The target was the bacterial ribosomal silencing factor RsfS.

Target sequence: MVTKEKTKNRDMLEKIITYANEKKPDLIKIMNVGKITSLTDYFVIIKGSSNIHLRSIADNIKKKMKENGQNVWHMEGYENAKWILMDYVDIVIHIFDEETYYYYDIESLWGNAEVETLKTGE

Starting binder sequence: MSEDLETAIRPLVRIIMKFAKMDDEEAEELAEGLAELAEEFAGDDEELEERFWRALMKALKDLIDNPEESGLTPEEFIEKVREFLKEN

The two are predicted to dock like this:
Amino acid sequence: MVTKEKTKNRDMLEKIITYANEKKPDLIKIMNVGKITSLTDYFVIIKGSSNIHLRSIADNIKKKMKENGQNVWHMEGYENAKWILMDYVDIVIHIFDEETYYYYDIESLWGNAEVETLKTGE
Amino acid sequence: MSEDLETAIRPLVRIIMKFAKMDDEEAEELAEGLAELAEEFAGDDEELEERFWRALMKALKDLIDNPEESGLTPEEFIEKVREFLKEN
């Protein structure tokens, strides 16, 4: 029997990826962190270019998710737009510009997480 | 505190709360405490800010790598950062 919670989170994840891709980010990675913490199942890592580009990605995700009945719980860093975080409780989205992405070396933090890298522009 | 460190603190706190099992009130306390520690330790000194950043990332990575130690208060996490600051 498939649990409704796993199906709900996978549906939500796929929508987030779709909405992010509408703004043509450079990179999307999905990290399954549910084995590392019980409070969140996925981190979604998105690399964009400019602050305007990052804000447009965040805006599109927020708008389209709200239209699907999912409000963001917390959003951080929108004004500076070098690292925008969107917390949807079971999924946390991280949107970086290129310089900030490499400065923090985000992938090295999640050594125990399963990682899926998605090519954008498809 | 530099623009780079300001950019990172609040998103990092949101990450830390997921692994330390903090609620929103604790996360806010942590954000304020880390900003205060960064200013106290480094002020505007870029070399000391880099040391602060490395200590913060070591504390976070230690938390991620040791899930059995995951129930930290903001004060306990800040103390973990202080201990890593002593290690260079």
């Amino acid at each position: 029997m498939v649990t409704k919670e796993k199906t709900k989170n996978r549906d939500m994840l796929e929508k987030i990826i779709t909405y992010a891709n509408e703004k043509k980010p450079d990179l999307i990675k999905i990290m399954n962190v549910g084995k590392i913490t019980s409070l969140t199942d996925y981190f979604v890592i998105i690399k964009g270019s400019s602050n305007i580009h990052l804000r447009s990605i965040a805006d599109n995700i927020k708008k389209k998710m709200k239209e699907n009945g999912q409000n963001v719980w917390h959003m951080e860093g929108y004004e500076n737009a070098k690292w925008i975080l969107m917390d949807y409780v079971d999924i946390v989205i991280h949107i970086f510009d290129e310089e900030t992405y490499y400065y923090y070396d985000i992938e090295s933090l999640w050594g125990n997480a399963e990682v899926e890298t998605l090519k954008t522009g498809e | 505190m530099s623009e780079d460190l300001e950019t990172a603190i609040r998103p990092l706190v949101r990450i830390i709360m997921k692994f330390a099992k903090m609620d929103d009130e604790e996360a806010e306390e942590l954000a304020e405490g880390l900003a205060e520690l960064a200013e106290e330790f480094a002020g505007d000194d870029e070399e000391l800010e880099e040391r602060f950043w490395r200590a913060l990332m070591k504390a976070l990575k230690d938390l991620i790598d040791n899930p059995e130690e995951s129930g930290l208060t903001p004060e306990e996490f800040i103390e973990k950062v202080r201990e890593f600051l002593k290690e260079n």

All structures and effects described here came from computational prediction, not from measurement.

The first variant placed valine in place of Ala8 and arginine in place of Phe19, both in helix 1 of the binder, and it ranked far worse than the starting design. Ala8 had rested against the target's Trp83 and Tyr104, and Phe19 against its Ile36, Thr37 and Phe43. The new complex could not be modelled reliably. A charge beside that largely nonpolar patch may have been costly, although the two mutations were not separated.

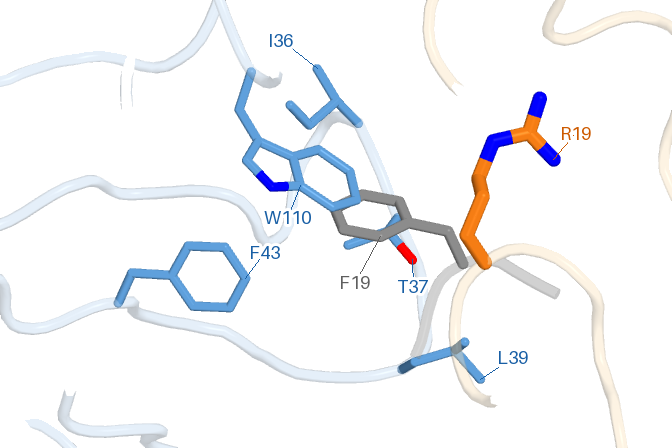
Arginine (orange) in place of Phe19 (gray), with target residues Ile36, Thr37, Leu39, Phe43 and Trp110 in blue. Here and below, any dashes link polar atoms that lie close in one sampled model; the text counts only contacts that most of the models share.

With aspartate in place of Glu3, predicted binding was essentially unchanged, and the parent sequence was kept. Glu3, early in helix 1, had formed a salt bridge with the target's Lys82, whereas the shorter aspartate found no consistent partner. That ion pair apparently contributed little.

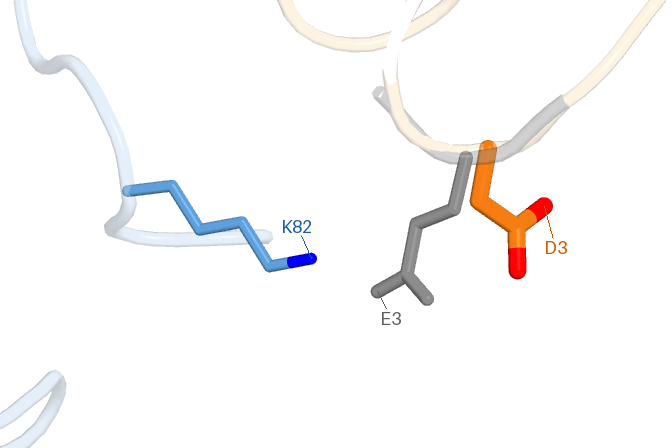
Aspartate in place of Glu3, shown with target Lys82.

Glutamine in place of Thr7, tryptophan in place of Arg14 and alanine in place of Phe19 together improved predicted binding, and this variant became the parent sequence. Position 7 moved its contact from the target's Lys82 to Asn80. Like the arginine, Trp14 lay against target His74 and Leu85, but it exchanged the salt bridge to Asp87 for packing and a hydrogen bond. An indole can cover nonpolar surface while donating a hydrogen bond, which may suit this mixed site. Ala19 gave up the phenylalanine's contacts and only grazed target Leu39. No single mutation could be credited, but a large side chain at position 19 was evidently dispensable here.

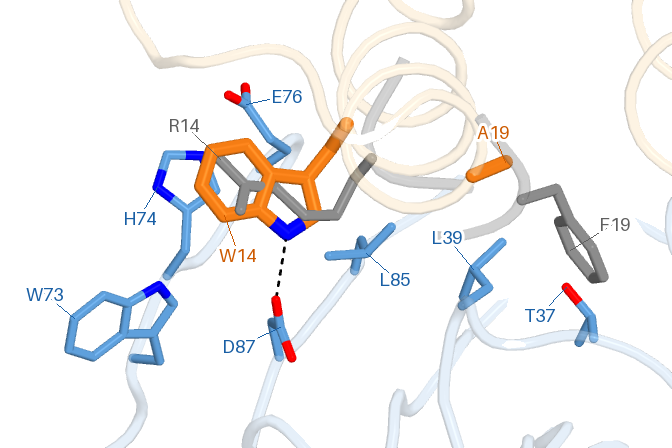
Tryptophan in place of Arg14 and alanine in place of Phe19, with target Thr37, Leu39, His74, Leu85 and Asp87.

The next variant combined methionine in place of Pro11 with tyrosine in place of each of Lys18, Leu60 and Ile64. Predicted affinity decreased sharply, and the mutations were dropped. Tyr18 reached the target's Thr37, Thr40 and Val92, but offered Asp87 a hydrogen bond where lysine had made a salt bridge. In helix 3, Tyr60 stayed on target Leu109, while Tyr64 left Trp110 for Met31, Ile36 and Ala113. Met11 added target Ile84 to its neighbors. The binder shifted and its Trp14 lost the hydrogen bond to Asp87, suggesting that the added bulk disturbed the fit.

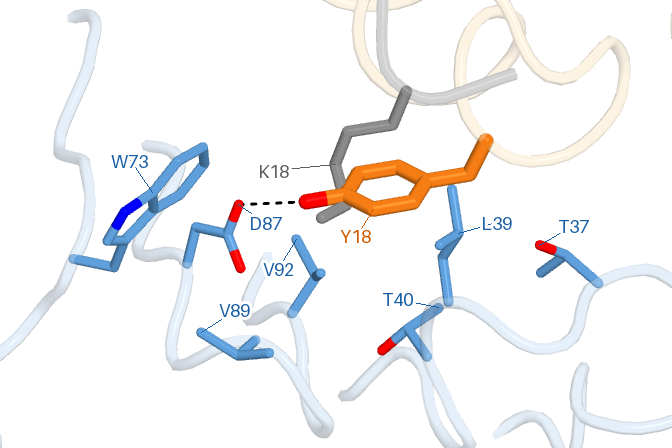
Tyrosine in place of Lys18, among target Thr37, Leu39, Thr40, Asp87 and Val92.

Leucine in place of Pro67, in a binder loop, ranked about the same and was not retained. The leucine touched target Thr37, where proline had made no regular contact, and binder Met57 gained target Ile106. These extra contacts brought no evident benefit.

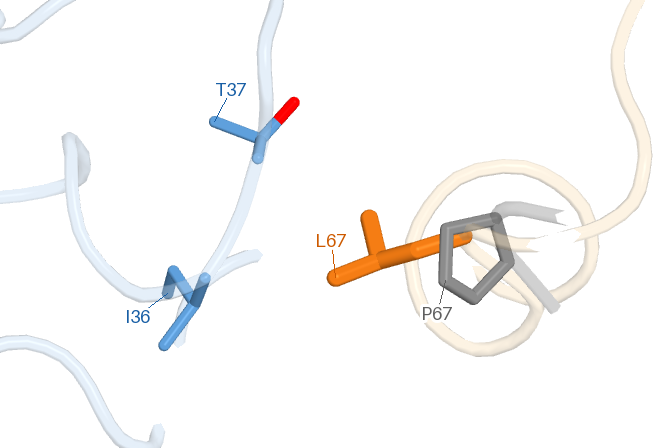
Leucine in place of Pro67, beside target Ile36 and Thr37.

Lysine in place of Glu50, in helix 3, was predicted to destabilize the complex greatly and was rejected. Glutamate had only brushed the target's Tyr103, and lysine made fuller contact with it. Elsewhere, the binder's Lys18 and Lys61 lost their packing against target Asp87 and Leu109, respectively. The charge reversal may have been unfavorable, but the local contacts did not explain so large an effect.

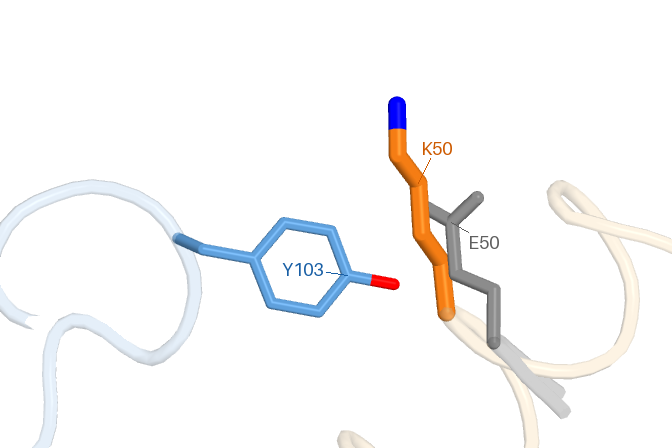
Lysine in place of Glu50, next to target Tyr103.

Tyrosine in place of Asp4, lysine in place of Arg10, methionine in place of Trp53 and tryptophan in place of Ile64 gave much weaker predicted binding, so the parent sequence stood. Helix 1 lost the salt bridges from Asp4 to target Lys82 and from Arg10 to target Glu76. Met53 still met the target's Tyr104, though without an aromatic ring. Tyr4 gained target Glu99 and Tyr103, and Trp64 spread onto Thr37, Leu39 and Phe43, but these additions apparently did not offset the losses.

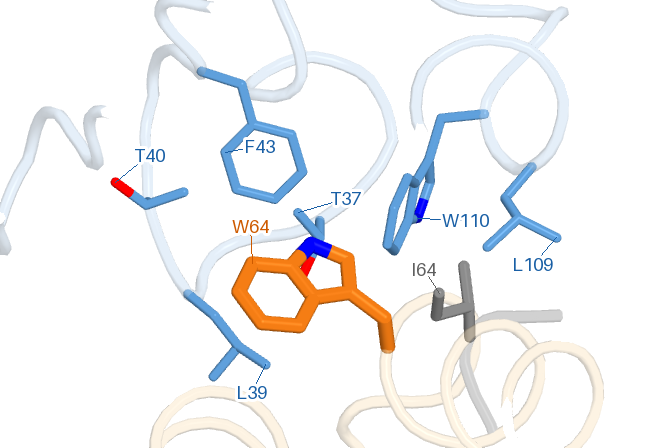
Tryptophan in place of Ile64, with target Thr37, Leu39, Phe43 and Trp110.

Predicted affinity increased with phenylalanine in place of Pro11, and this single mutation was carried forward. Both residues contacted the target's Glu76, Trp83 and Leu85, but the binder settled into a different position. Its Ile15 now reached target Phe43, Glu50 lay against Tyr103, and Trp53 hydrogen-bonded to the backbone of Tyr104, while some other helix 1 contacts lapsed. The gain could have come from the larger ring, or from removing proline, which lacks the backbone NH needed for regular helical hydrogen bonding.

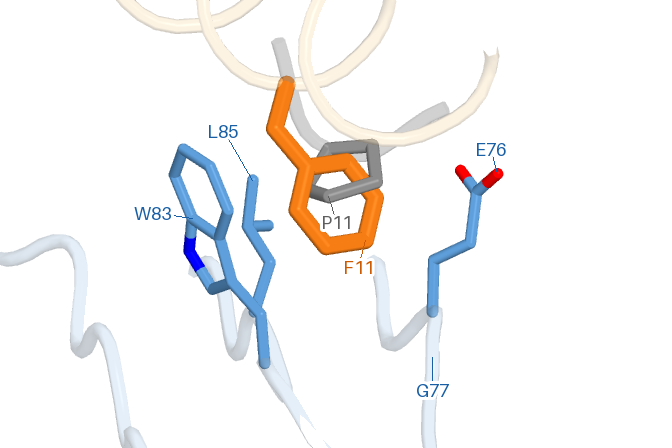
Phenylalanine in place of Pro11, with target Glu76, Gly77, Trp83 and Leu85.

A variant with leucine in place of Phe11 and valine in place of Met57 ranked far worse and was discarded. Leucine kept the same target neighbors as phenylalanine. In helix 3, Met57 had spanned the target's Ile106 and Leu109, whereas valine reached only Leu109, and binder Ile64 lost its own contact with that leucine. A short, beta-branched residue probably filled this hydrophobic site less well, though position 11 may have shared the blame.

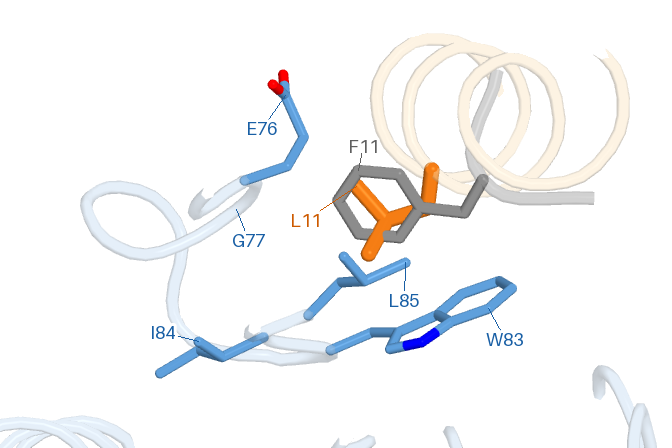
Leucine in place of Phe11, near target Glu76, Trp83, Ile84 and Leu85.

Tryptophan in place of Ala8, glutamine in place of Trp14 and phenylalanine in place of Glu50 severely reduced predicted binding, and none was kept. No dependable arrangement of the complex emerged, so only the old contacts offered clues. Ala8 had sat close to target Trp83 and Tyr104, where an indole was unlikely to fit. The variant also removed the ring that had covered target His74 and Leu85, and the acid beside Tyr103.

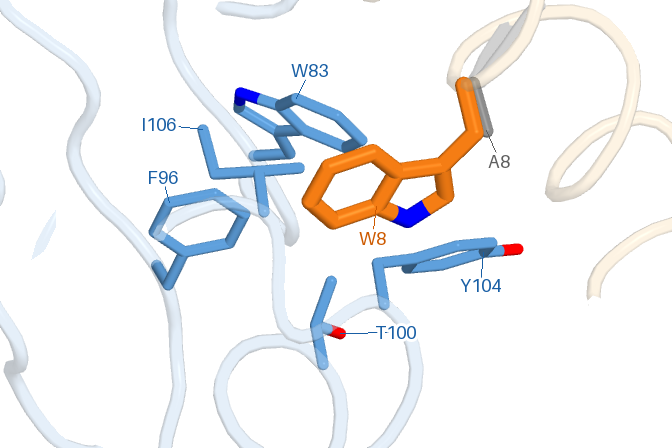
Tryptophan in place of Ala8, overlaid on the parent's pose, with target Trp83, Phe96, Tyr104 and Ile106.

Predicted binding was weaker with asparagine in place of Gln7, leucine in place of Phe11 and glutamate in place of Arg54, and the parent sequence was retained. Asn7 gained a hydrogen bond to target Asn80, but Glu54 lost the one that arginine had donated to the backbone of target Tyr103. As in the earlier Leu11 variant, binder Ile15 came away from target Phe43. Either loss might have contributed.

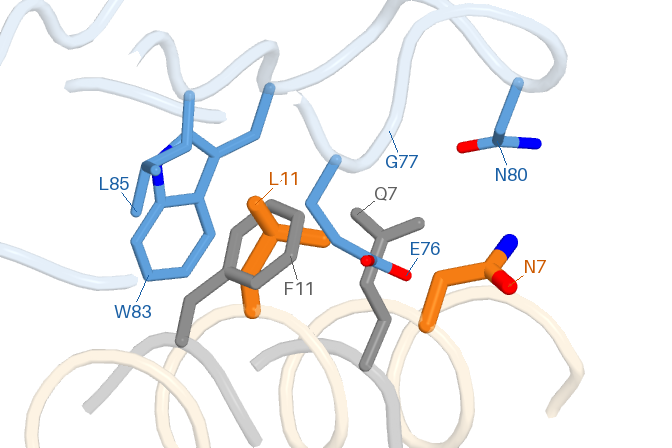
Leucine in place of Phe11 and asparagine in place of Gln7, with target Glu76, Asn80, Trp83 and Leu85.

Asparagine in place of Lys18, paired with methionine in place of Glu50, was predicted to destabilize the complex markedly and was set aside. Lys18 had formed a salt bridge with the target's Asp87 and touched Val92, while the shorter, neutral asparagine managed only a hydrogen bond to Asp87. Met50 remained against target Tyr103. The lost ion pair was a plausible cause, but position 50 had already proved sensitive on its own.

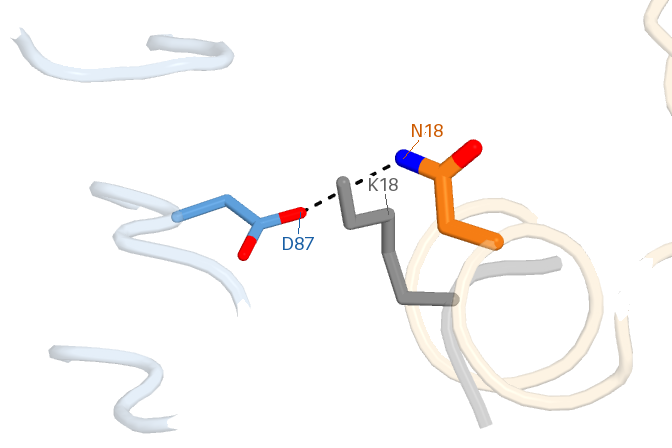
Asparagine in place of Lys18, beside target Asp87, with the parent binder overlaid on the variant's pose.

Leucine in place of Met57, tyrosine in place of Lys61 and proline in place of Ile64, all in helix 3, ranked far worse and were abandoned. The original residues had all bordered the target's Leu109, with Met57 also reaching Ile106. The variant could not be placed on the target with any certainty. Proline may have distorted the helix, although its effect was not isolated.

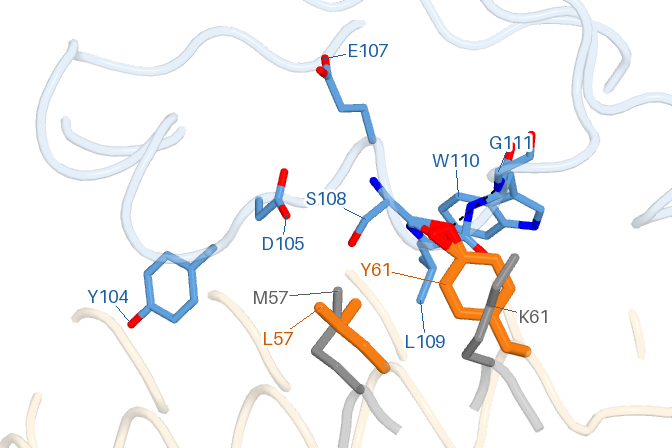
Tyrosine in place of Lys61 and leucine in place of Met57, with target Tyr104, Ser108, Leu109 and Trp110.

With leucine in place of Ala8, aspartate in place of Phe11 and phenylalanine in place of Leu12, predicted affinity decreased steeply, leaving the parent sequence as it was. Again the binding geometry was unresolved. Ala8 and Phe11 had both contacted the target's Trp83, while Leu12 had only skimmed Leu109. Larger residues at positions 8 and 12 may have crowded the interface, and Asp11 would have brought a negative charge close to target Glu76.

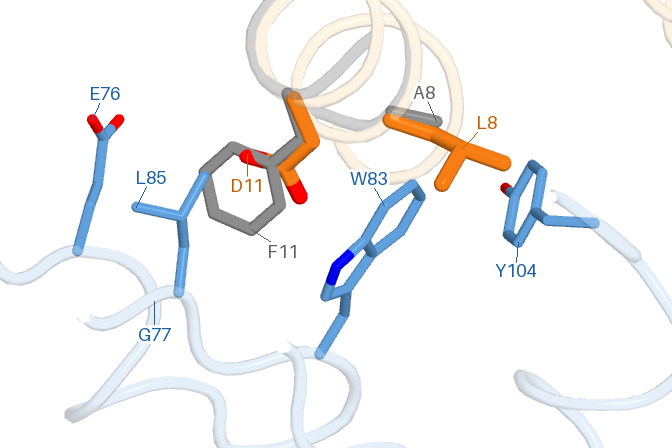
Leucine in place of Ala8 and aspartate in place of Phe11, overlaid on the parent's pose, with target Glu76, Trp83, Leu85 and Tyr104.

Tyrosine in place of Phe11, tyrosine in place of Lys21 and alanine in place of Trp53 made predicted binding far weaker and were not adopted. Tyr11 hydrogen-bonded to the backbone of target Trp83, and Tyr21, in a loop, to target Ser38. Ala53, however, lost both the packing and the backbone hydrogen bond that tryptophan had made with target Tyr104. The binder's Asp4 and Trp14 also lost hydrogen bonds, to Tyr104 and Asp87 respectively. Removal of the Trp53 ring was a likely, though unproven, cause.

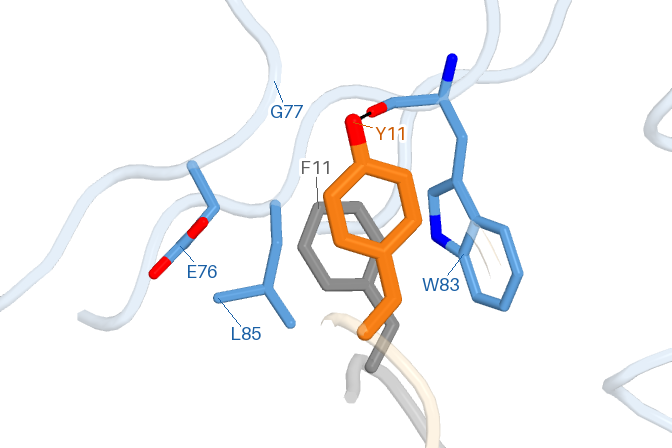
Tyrosine in place of Phe11, with target Glu76, Gly77, Trp83 and Leu85.

Asparagine in place of Phe11, together with aspartate in place of Glu68, was predicted to stabilize the complex, giving a new parent sequence. Asn11 stayed against the target's Trp83 and hydrogen-bonded to its backbone. Nearby, binder Asp4 and Gln7 gained hydrogen bonds to target Asn80 and Glu76, respectively, although Arg10 lost its salt bridge. Loop position 68 had no lasting target contact in either form, so Asn11 was the likelier contributor. An aromatic ring was therefore not required at position 11. Since Tyr11 had also bonded to that backbone, the bond alone was no guarantee of a gain.

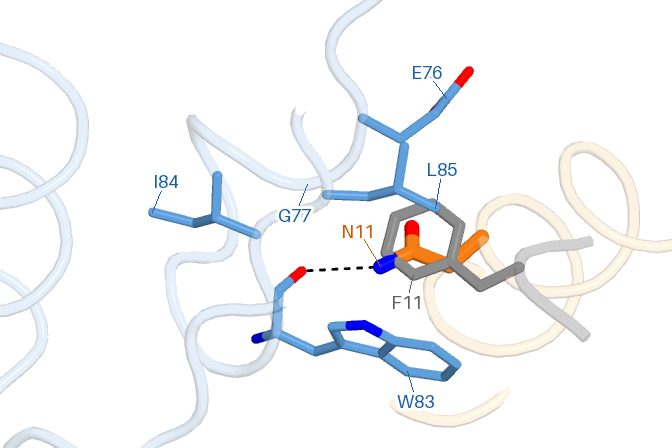
Asparagine in place of Phe11, with target Glu76, Trp83, Ile84 and Leu85.

Valine in place of Ala8 and tyrosine in place of Trp14 left predicted binding about unchanged, and neither was carried forward. Val8 kept the contacts with target Trp83 and Tyr104. Tyr14 reproduced the packing against target His74 and Leu85 and the hydrogen bond to Asp87, suggesting that either aromatic donor could serve. The tolerance of valine here also pointed to Arg19 as the likelier problem in the first variant, albeit in a different background.

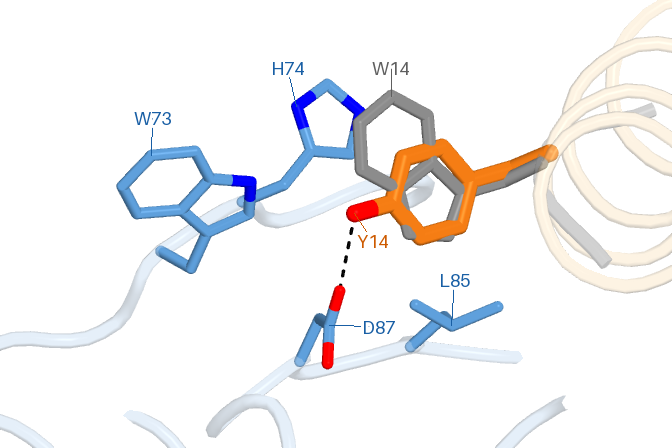
Tyrosine in place of Trp14, with target Trp73, His74, Leu85 and Asp87.

A variant with glycine in place of Lys21, lysine in place of Arg54, alanine in place of Leu60 and glutamine in place of Asn88 ranked better and became the parent sequence. Gly21 only grazed target Leu39, Ala60 drew back from target Leu109, and positions 54 and 88 had no persistent contact before or after. These local changes did not explain the gain. It may have been indirect, since binder Arg10 regained its salt bridge to target Glu76, Asn11 reached Leu85, and Lys18 hydrogen-bonded to the backbone of Val89.

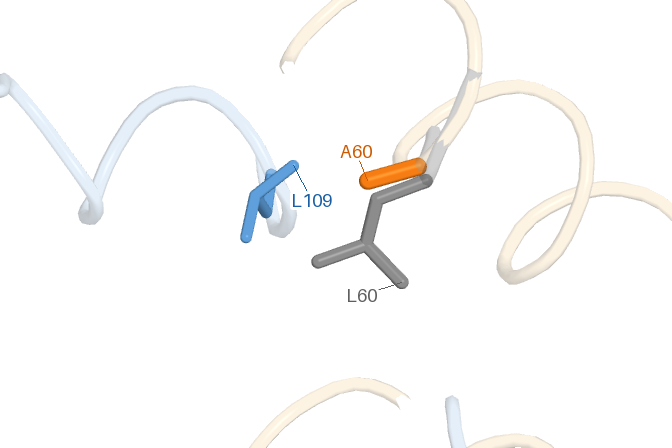
Alanine in place of Leu60, beside target Leu109.

That variant was the best overall. It ranked far better than the starting design, and its interface was predicted with confidence.

Final binder sequence: MSEDLEQAIRNLVWIIMKAAGMDDEEAEELAEGLAELAEEFAGDDEELEERFWKALMKAAKDLIDNPDESGLTPEEFIEKVREFLKEQ

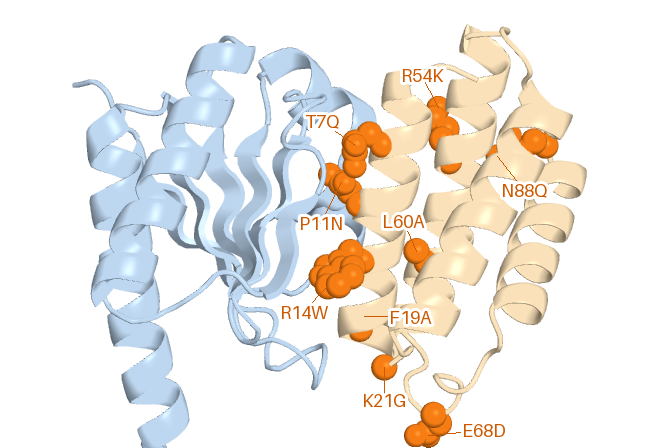
The final complex, with the target in pale blue, the binder in pale orange and side chains that differ from the start as orange spheres.

Taken together, the predictions favored a binder that met RsfS with helices 1 and 3. On helix 1, they favored a small residue at position 8 against target Trp83 and Tyr104, asparagine at 11 for the backbone of Trp83, and an aromatic hydrogen-bond donor at 14 for His74, Leu85 and Asp87. The binder's Ile15 supplied nonpolar contact with target Phe43, Trp83 and His94, and its Gln7 a hydrogen bond to Glu76. Around them, binder Asp4, Arg10 and Lys18 matched the charges of target Lys82, Glu76 and Asp87, respectively. On helix 3, the favored designs kept glutamate at 50 beside target Tyr103, tryptophan at 53 on Tyr104, and the hydrophobic Met57 and Ile64 across the target's Ile106, Leu109 and Trp110. Alanine sufficed at binder positions 19 and 60.

The clearest mutation to avoid was lysine at position 50. On the less direct evidence of combined mutations, the predictions also disfavored bulky residues at 8 and 64, proline at 64, aspartate at 11, arginine at 19, smaller side chains at 53 and 57, and replacement of the charged residues at 4, 10 and 18.